Client: The target is release factor glutamine methyltransferase from Rikenellaceae, possibly just one domain of it.

Target sequence: MTRRGSIDALAARLTGLYDAREARSIALAAVAELSGLSPSALLTDPEAELAVEGLEEAAARLAAGEPLQYVVGHTEFYGRRFAVREGVLIPRPETEELVDAILHGEREARRLLDVGTGSGCIAASLALGMPGTEVFAADISDDALTVAAENFQQLGAAVTLRKADALNGLEEAFPERFDAIVSNPPYVPESDRAAMHPNVRDHEPGLALFVPDDDAIRFYRAIARAGRQMLTPGGRLWFEIYERAAAEIVRMLGAEGYTDTEVREDLFGKPRMVCTRLK

Starting minibinder: MKKYYYSKNPEHYFESQILYSLLFLIKRKLRDLPEEEWKKIIEEELEEVYDAENPMEAYSIVYEYLKKLP

A model of the two together, with the target as the first chain:
């Protein structure tokens, strides 16, 4: 089958889930990943013969609504390849902004903790970009711990990984003191589940996504409280946030004794990050 | 201040993630500029990215712009 024929056939199977334009973009990316050819090479020579191992299996998974990153088993994050699979959140491009802010704002940090590390994308990116800093990571999920450890090994990222519950006993799991604690925790209110894209809603882990509507900032609060014991004097918290929760998070941080609280916007002007300092 | 050539259609979730990543690569190269200046570049000088007909056109526009940066 030609390169164009393979892309068109896959795209046709996806139009039940996506409009024609999105279906074709996913199909192009899928064929590129499975063939090892660049998207540019595929489009430049569309009539060339192509035999792609596993294309039918991939097409079936994509047509069932599975995210491309799970189908191909990896994603790009902050210029590096991370293994991902069912059981861990697929890293978001917004989260790259958090990593970038820390790499430039915590140059003097000796020790840093990533809470809810998931695939390990934050912790690994920080460890590789800050080789003089001891990086620690925590997650409650055994699936996440397994994937994160794989990524740390494959990327050569020196990260100390522990199983811990961010809501209970985090400070006991980490007797160390940290100059910075970062987290992209679950923050999506359960009532927002139905409006989420099917790739996320139906295939990514609910444990990594959802919080109770009446306690939507529970992870931020728990980490802030633990931080009072776990941070060095003047140490900082860095959060990725749900844009509509910014005011509530800022108020909570003030009540928990943090100062110099800054809300930063993402590329699209949405409140996305909070940085604050322990007084 | 942001435009997003696929951002208003939830069926374009995949393309929106690609666009975000591409624009963020440029923002990283421009980090030493004042916020007003790099926002202007992303919104105005890269305006063609928002009108791209497909992801490959968007990639090409971003890549050519990156080549111009020091």
């Amino acid at each position: 089958m030609t390169r164009r024929g393979s892309i068109d056939a896959l795209a046709a199977r996806l139009t039940g889930l996506y409009d024609a334009r999105e279906a074709r973009s996913i199909a192009l990316a899928a064929v590129a990943e499975l063939s090892g050819l660049s998207p540019s090479a595929l489009l430049t020579d569309p009539e060339a013969e192509l035999a792609v191992e596993g294309l039918e299996e991939a097409a079936a998974r994509l047509a069932a609504g599975e995210p491309l990153q799970y189908v191909v088993g990896h994603t790009e994050f902050y210029g590096r390849r991370f293994a991902v699979r069912e059981g861990v959140l697929i890293p978001r491009p917004e989260t790259e902004e958090l990593v970038d802010a820390i790499l430039h704002g915590e140059r003097e940090a000796r020790r840093l903790l990533d809470v809810g590390t998931g695939s390990g994308c934050i912790a690994a990116s920080l460890a590789l970009g800050m080789p003089g800093t001891e990086v620690f990571a925590a997650d409650i999920s055994d699936d996440a711990l397994t994937v994160a450890a794989e990524n740390f090994q494959q990327l050569g990222a020196a990260v100390t990984l522990r199983k811990a519950d961010a809501l209970n006993g985090l400070e006991e799991a980490f007797p160390e003191r940290f100059d910075a604690i970062v987290s992209n925790p679950p923050y999506v209110p359960e009532s927002d589940r139905a409006a989420m894209h099917p790739n996320v809603r139906d295939h990514e882990p609910g444990l990594a996504l959802f919080v109770p509507d009446d306690d939507a900032i529970r992870f931020y609060r728990a980490i802030a409280r633990a931080g009072r014991q776990m941070l060095t004097p003047g140490g900082r918290l860095w959060f990725e946030i749900y844009e509509r929760a910014a005011a509530e998070i800022v108020r909570m941080l003030g009540a928990e004794g943090y100062t110099d609280t800054e809300v930063r916007e993402d590329l699209f002007g949405k409140p996305r990050m909070v940085c604050t300092r322990l007084k | 201040m942001k435009k997003y050539y696929y951002s208003k259609n939830p069926e374009h979730y995949f393309e929106s993630q690609i666009l975000y990543s591409l624009l963020f690569l440029i923002k990283r190269k421009l980090r030493d500029l004042p916020e007003e200046e790099w926002k202007k570049i992303i919104e105005e000088e890269l305006e063609e990215v928002y009108d791209a007909e497909n992801p490959m056109e968007a990639y090409s526009i971003v890549y050519e712009y990156l080549k111009k940066l020091p």

Consultant: All structures and binding changes discussed here are computational predictions rather than experimental observations.

Client: What does F14→E in the binder's first helix do?

Consultant: It ranks worse, so F14 stays. The ring rests against target S25, I26, A29 and L68. Glutamate keeps the backbone hydrogen bond to target E22 and adds a hydrogen bond to Q69, but of the ring's neighbors it retains only L68. This largely nonpolar patch probably suits a hydrophobic side chain.

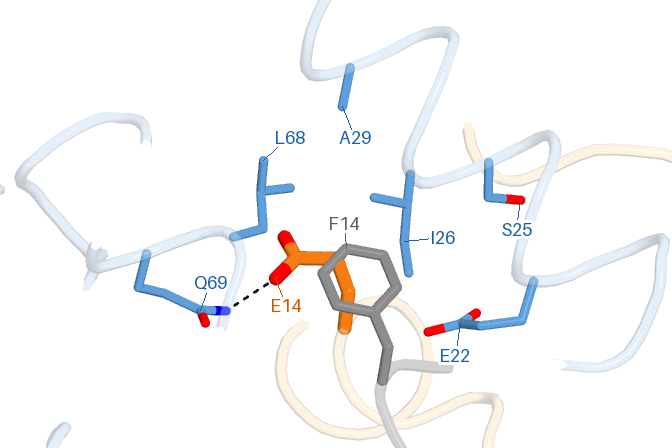
F14→E beside target E22, I26, A29 and L68, with the old side chain gray, the new one orange and target residues blue. Throughout, dashed lines are the polar contacts of just the one model drawn; the text counts only contacts that most of the models share.

Client: And K2→R with Y4→R, in the N-terminal loop?

Consultant: The pair is predicted to be neutral and is not kept. Y4 lies against target F268 and K2 grazes it, while neither arginine makes a lasting contact. New interactions elsewhere, including a salt bridge from binder K27 to target E97, may compensate.

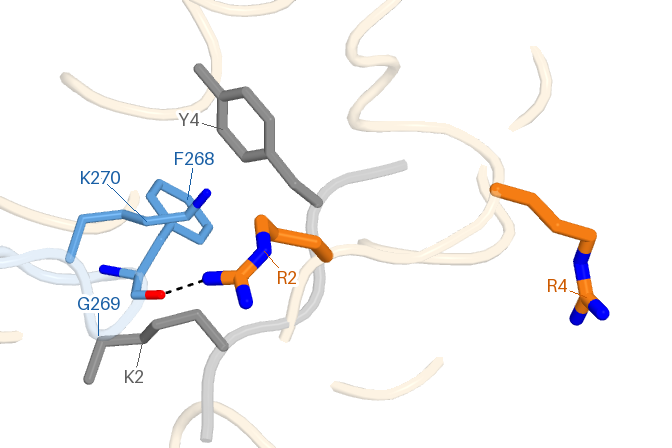
K2→R and Y4→R near target F268 and K270, with the old binder overlaid on the new pose.

Client: What about Y13→M in the first helix?

Consultant: The ranking hardly changes, and Y13 remains. Methionine loses tyrosine's contact with target H197 but preserves the V200 contact and the backbone hydrogen bond to E22, suggesting the ring is dispensable.

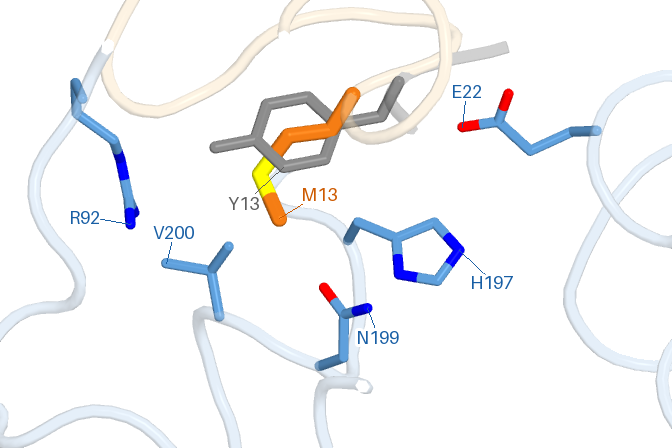
Y13→M with target E22, H197 and V200.

Client: How does K3→E, in the N-terminal loop, fare?

Consultant: This variant ranks better and becomes the parent sequence. Neither side chain contacts the target consistently, though elsewhere binder P55 meets target R21 and binder Y59 hydrogen-bonds to target S25. A negative charge may suit nearby target K270, but that is an inference.

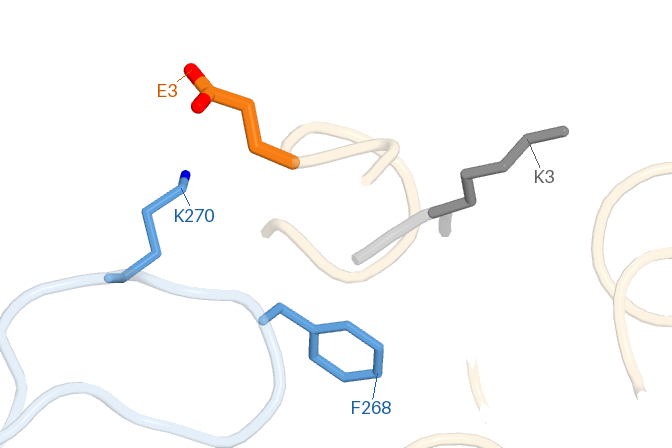
K3→E near target F268 and K270, with the old binder overlaid on the new pose.

Client: What about E53→D, in the loop before the third helix?

Consultant: It is predicted to be neutral, leaving the parent sequence unchanged. Both acids only brush target R21, so shortening the side chain alters little.

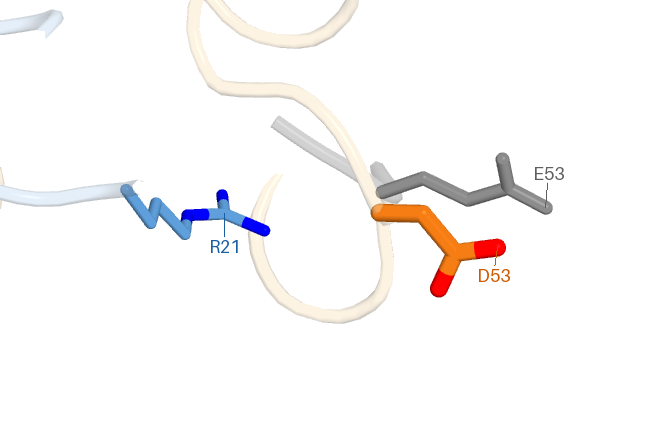
E53→D beside target R21.

Client: And I61→E in the third helix?

Consultant: It ranks about level and is not adopted. Isoleucine has no stable target contact, and glutamate just reaches target S40. The binder shifts, gaining a salt bridge from its E3 to target K270 but losing the hydrogen bond from its R31 to target H104, among other trades.

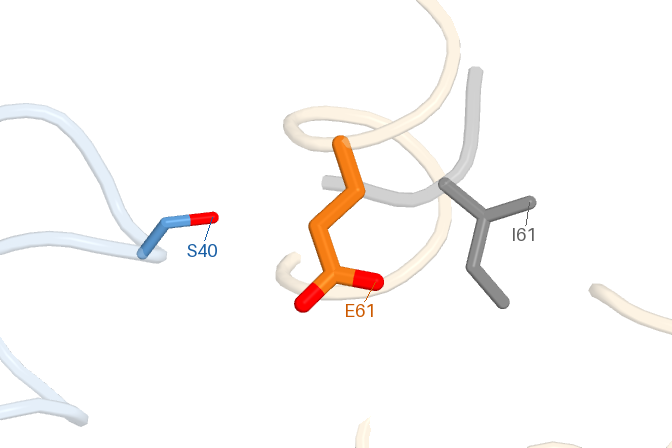
I61→E near target S40, with the old binder overlaid on the new pose.

Client: What happens with N54→H in the loop and A58→I in the third helix?

Consultant: Together they are predicted to be deleterious, and both are dropped. The original residues skim target R21. Histidine instead leans on target R24, isoleucine finds no regular partner, and binder Y59 loses its hydrogen bond to target S25. The added bulk may fit poorly, but neither mutation can be blamed individually.

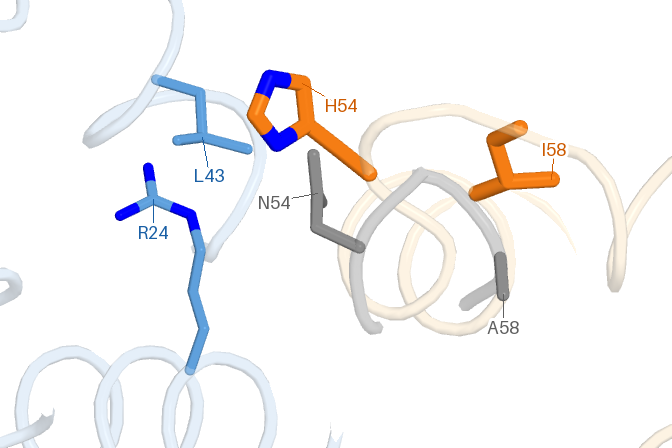
N54→H and A58→I near target R24 and L43, with the old binder overlaid on the new pose.

Client: What does L23→A do in the first helix?

Consultant: It ranks worse, so L23 stays. Leucine sits against target F268, whereas alanine only grazes L267. The binder moves, and its P55 loses contact with target R21 and S25. The cost may lie in that rearrangement as much as in the smaller side chain.

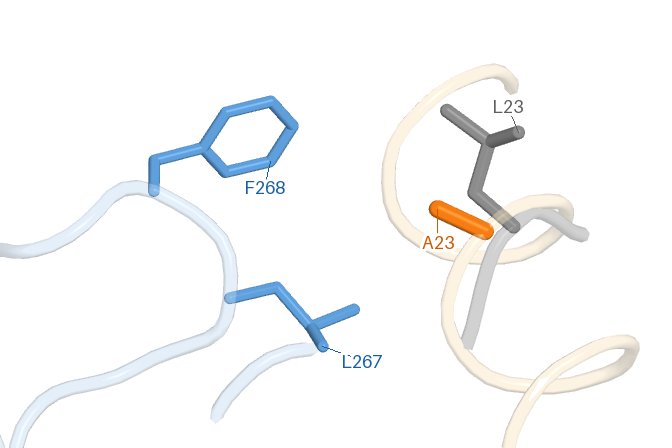
L23→A with target L267 and F268.

Client: And K40→S in the second helix?

Consultant: The prediction is neutral, and K40 is retained. Neither residue engages the target, although a salt bridge appears between binder E3 and target K270.

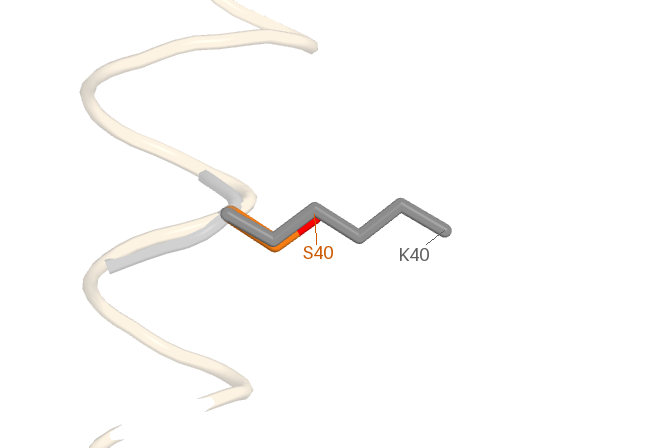
K40→S, with no target residue close enough to draw.

Client: What about P10→N, in the loop before the first helix?

Consultant: This ranks much the same and is not carried forward. Proline lightly touches target A195 and H197, and asparagine hydrogen-bonds to their backbones. Those bonds may merely replace ones made with water.

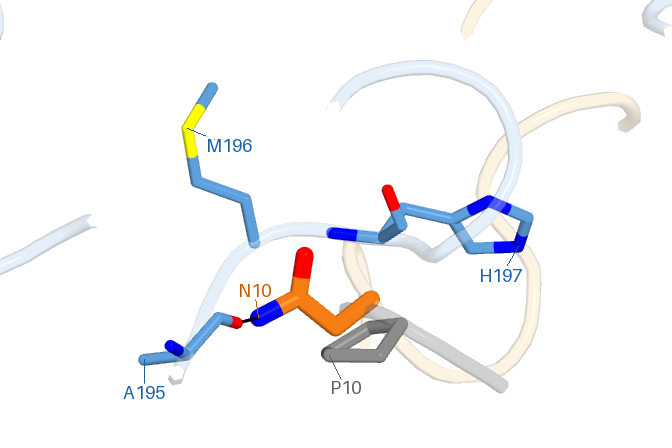
P10→N beside target A195 and H197.

Client: How about E43→D in the second helix, together with N54→D?

Consultant: The combination is predicted to be beneficial, and both join the parent sequence. Binder position 43 stays clear of the target. At 54, a glancing contact with target R21 gives way to a salt bridge with R24, while binder Y59 and Y63 settle against target S25 and S40. The charge pairing is a plausible cause, though neither mutation is assessed alone.

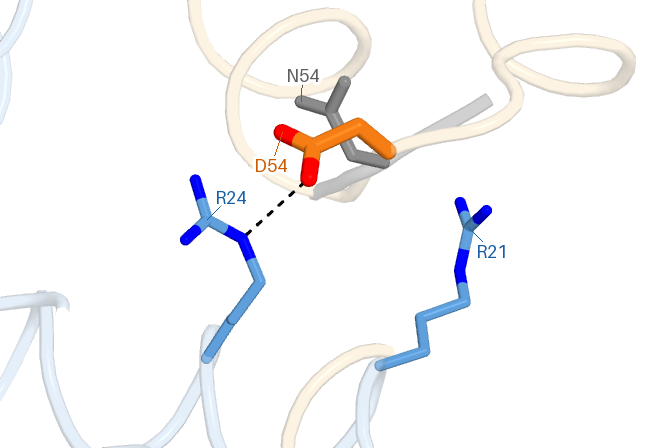
N54→D with target R21 and R24.

Client: And I18→K in the first helix with P55→F in the third?

Consultant: The variant ranks worse and is discarded. I18 brushes target S25 and A29, contacts that lysine gives up. P55 nestles against target R21, R24 and S25, while phenylalanine only skims R21 and S25, and the binder shifts. Compact proline may fit better, but the buried or exposed charge of lysine could also matter.

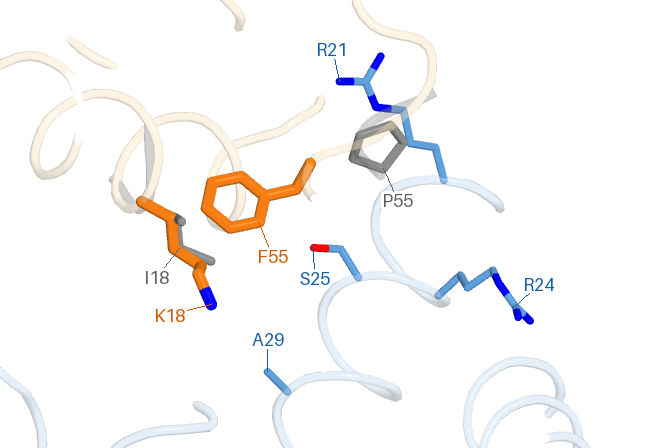
P55→F and I18→K near target R21, R24, S25 and A29.

Client: What does I61→E do on the current parent sequence?

Consultant: Here it is predicted to be deleterious, so I61 stays. Glutamate hydrogen-bonds to target S40, where isoleucine has no persistent contact. However, the binder repositions, losing the contact of its P55 with target R24 and the hydrogen bond from its Y13 to target R92. The new bond apparently cannot offset the disruption.

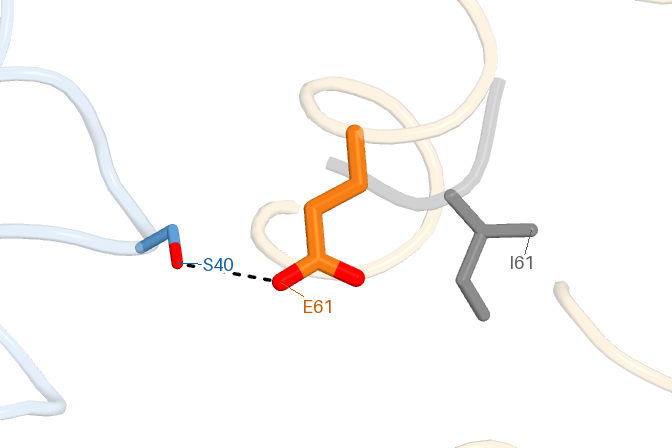
I61→E beside target S40, with the old binder overlaid on the new pose.

Client: What about H12→Y, just before the first helix, with P55→H?

Consultant: These rank worse, and neither is kept. Tyrosine preserves the contact with target R21 but loses histidine's hydrogen bond to D19. At binder position 55, histidine touches target S25 but gives up R21 and R24. Either loss could be responsible.

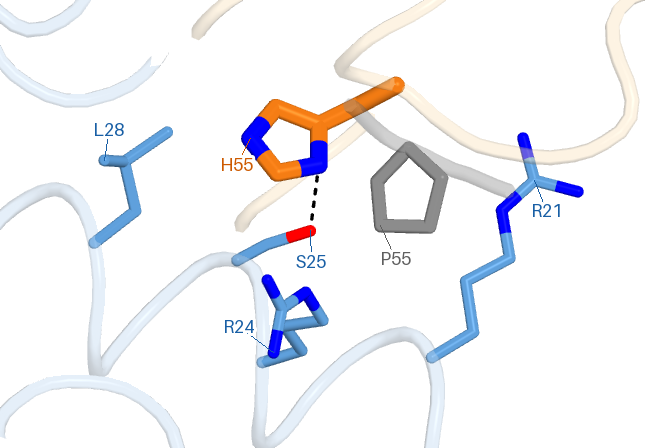
P55→H with target R21, R24 and S25.

Client: And L23→A on the current parent sequence?

Consultant: This time it ranks better and enters the parent sequence. Alanine keeps leucine's contact with target F268, without the earlier repositioning. Binder F24 gains contact with target Y78, and binder E15 hydrogen-bonds to target S25, although some other contacts disappear. The parent now carries D43 and D54, which may hold the binder so that a smaller residue fits; the contacts do not establish this.

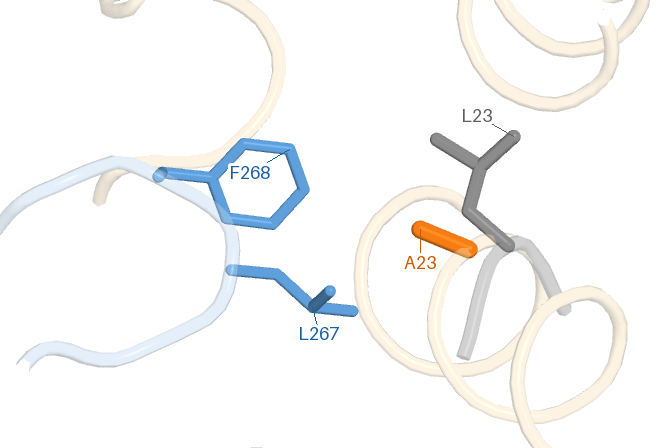
L23→A beside target L267 and F268.

Client: What does S21→K in the first helix do?

Consultant: It is predicted to be neutral, and S21 remains. Serine grazes target P93. Lysine lies along it, forms a salt bridge with target E96 and hydrogen-bonds to the E76 backbone. Meanwhile, binder S60 and E64 lose hydrogen bonds to target S40 and S38, perhaps canceling the gain.

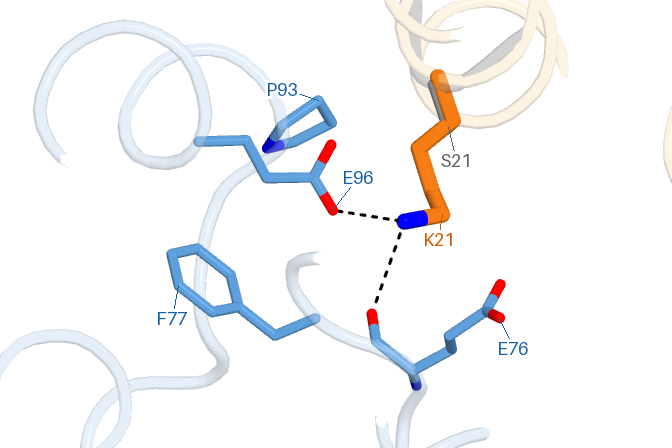
S21→K with target E76, P93 and E96.

Client: And H12→N?

Consultant: That ranks far worse and is rejected. Histidine hydrogen-bonds to target D19 and rests against E22, whereas asparagine loses the bond and scarcely reaches E22. The binder shifts, and its Y6 and W38 lose contact with target F268 and L267. Tyrosine also lacks the D19 bond, suggesting that histidine's reach and hydrogen-bonding geometry help anchor the interface.

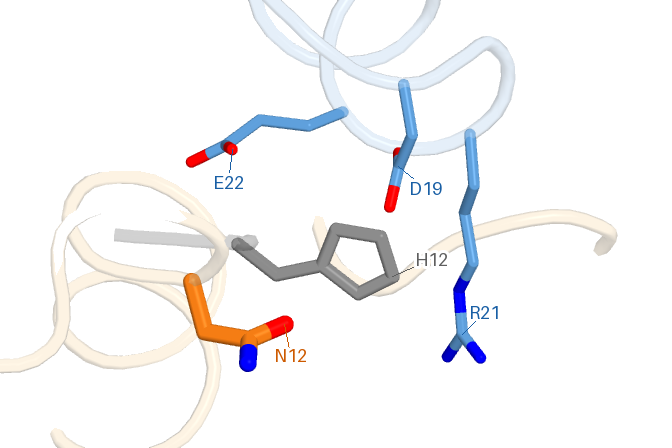
H12→N with target D19, R21 and E22.

Client: Which design is best overall?

Consultant: The one carrying K3→E, L23→A, E43→D and N54→D. It ranks far better than the start, with a confidently predicted interface.

Final sequence: MKEYYYSKNPEHYFESQILYSLAFLIKRKLRDLPEEEWKKIIDEELEEVYDAEDPMEAYSIVYEYLKKLP

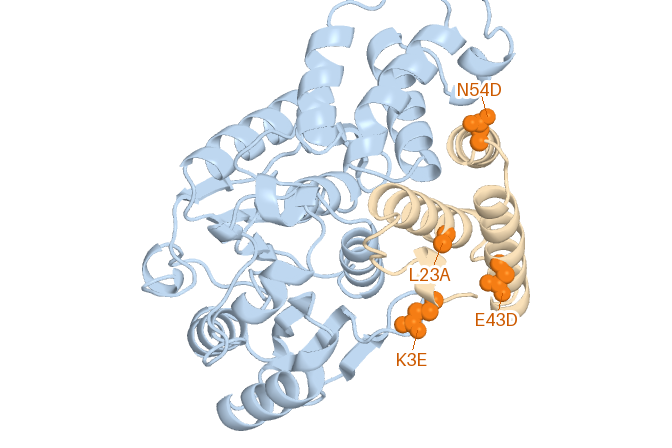
The final complex, with the target pale blue, the binder pale orange and side chains differing from the start as orange spheres.

Client: What does this target want from a binder?

Consultant: The predictions favor histidine at binder position 12, bonded to target D19, and a hydrophobic ring at 14, against target I26, A29 and L68. The backbone of binder residues 13 to 15 hydrogen-bonds to target E22. Binder Y20 and F24 cover the surface around target P93, E97, L267 and F268, though their importance is untested.

Acids at binder positions 3 and 54 appear to suit target K270 and R24, forming salt bridges with them in the final model. Alanine at 23 is favored only with D43 and D54 present, and variants replacing P55 with a ring rank worse, albeit alongside other mutations.

The predictions argue against disturbing H12, placing an acid at 14 or, once D43 and D54 are present, placing one at 61. Extra polar contacts at 10 and 21 bring no predicted gain, so a new bond is best judged by what happens across the whole interface.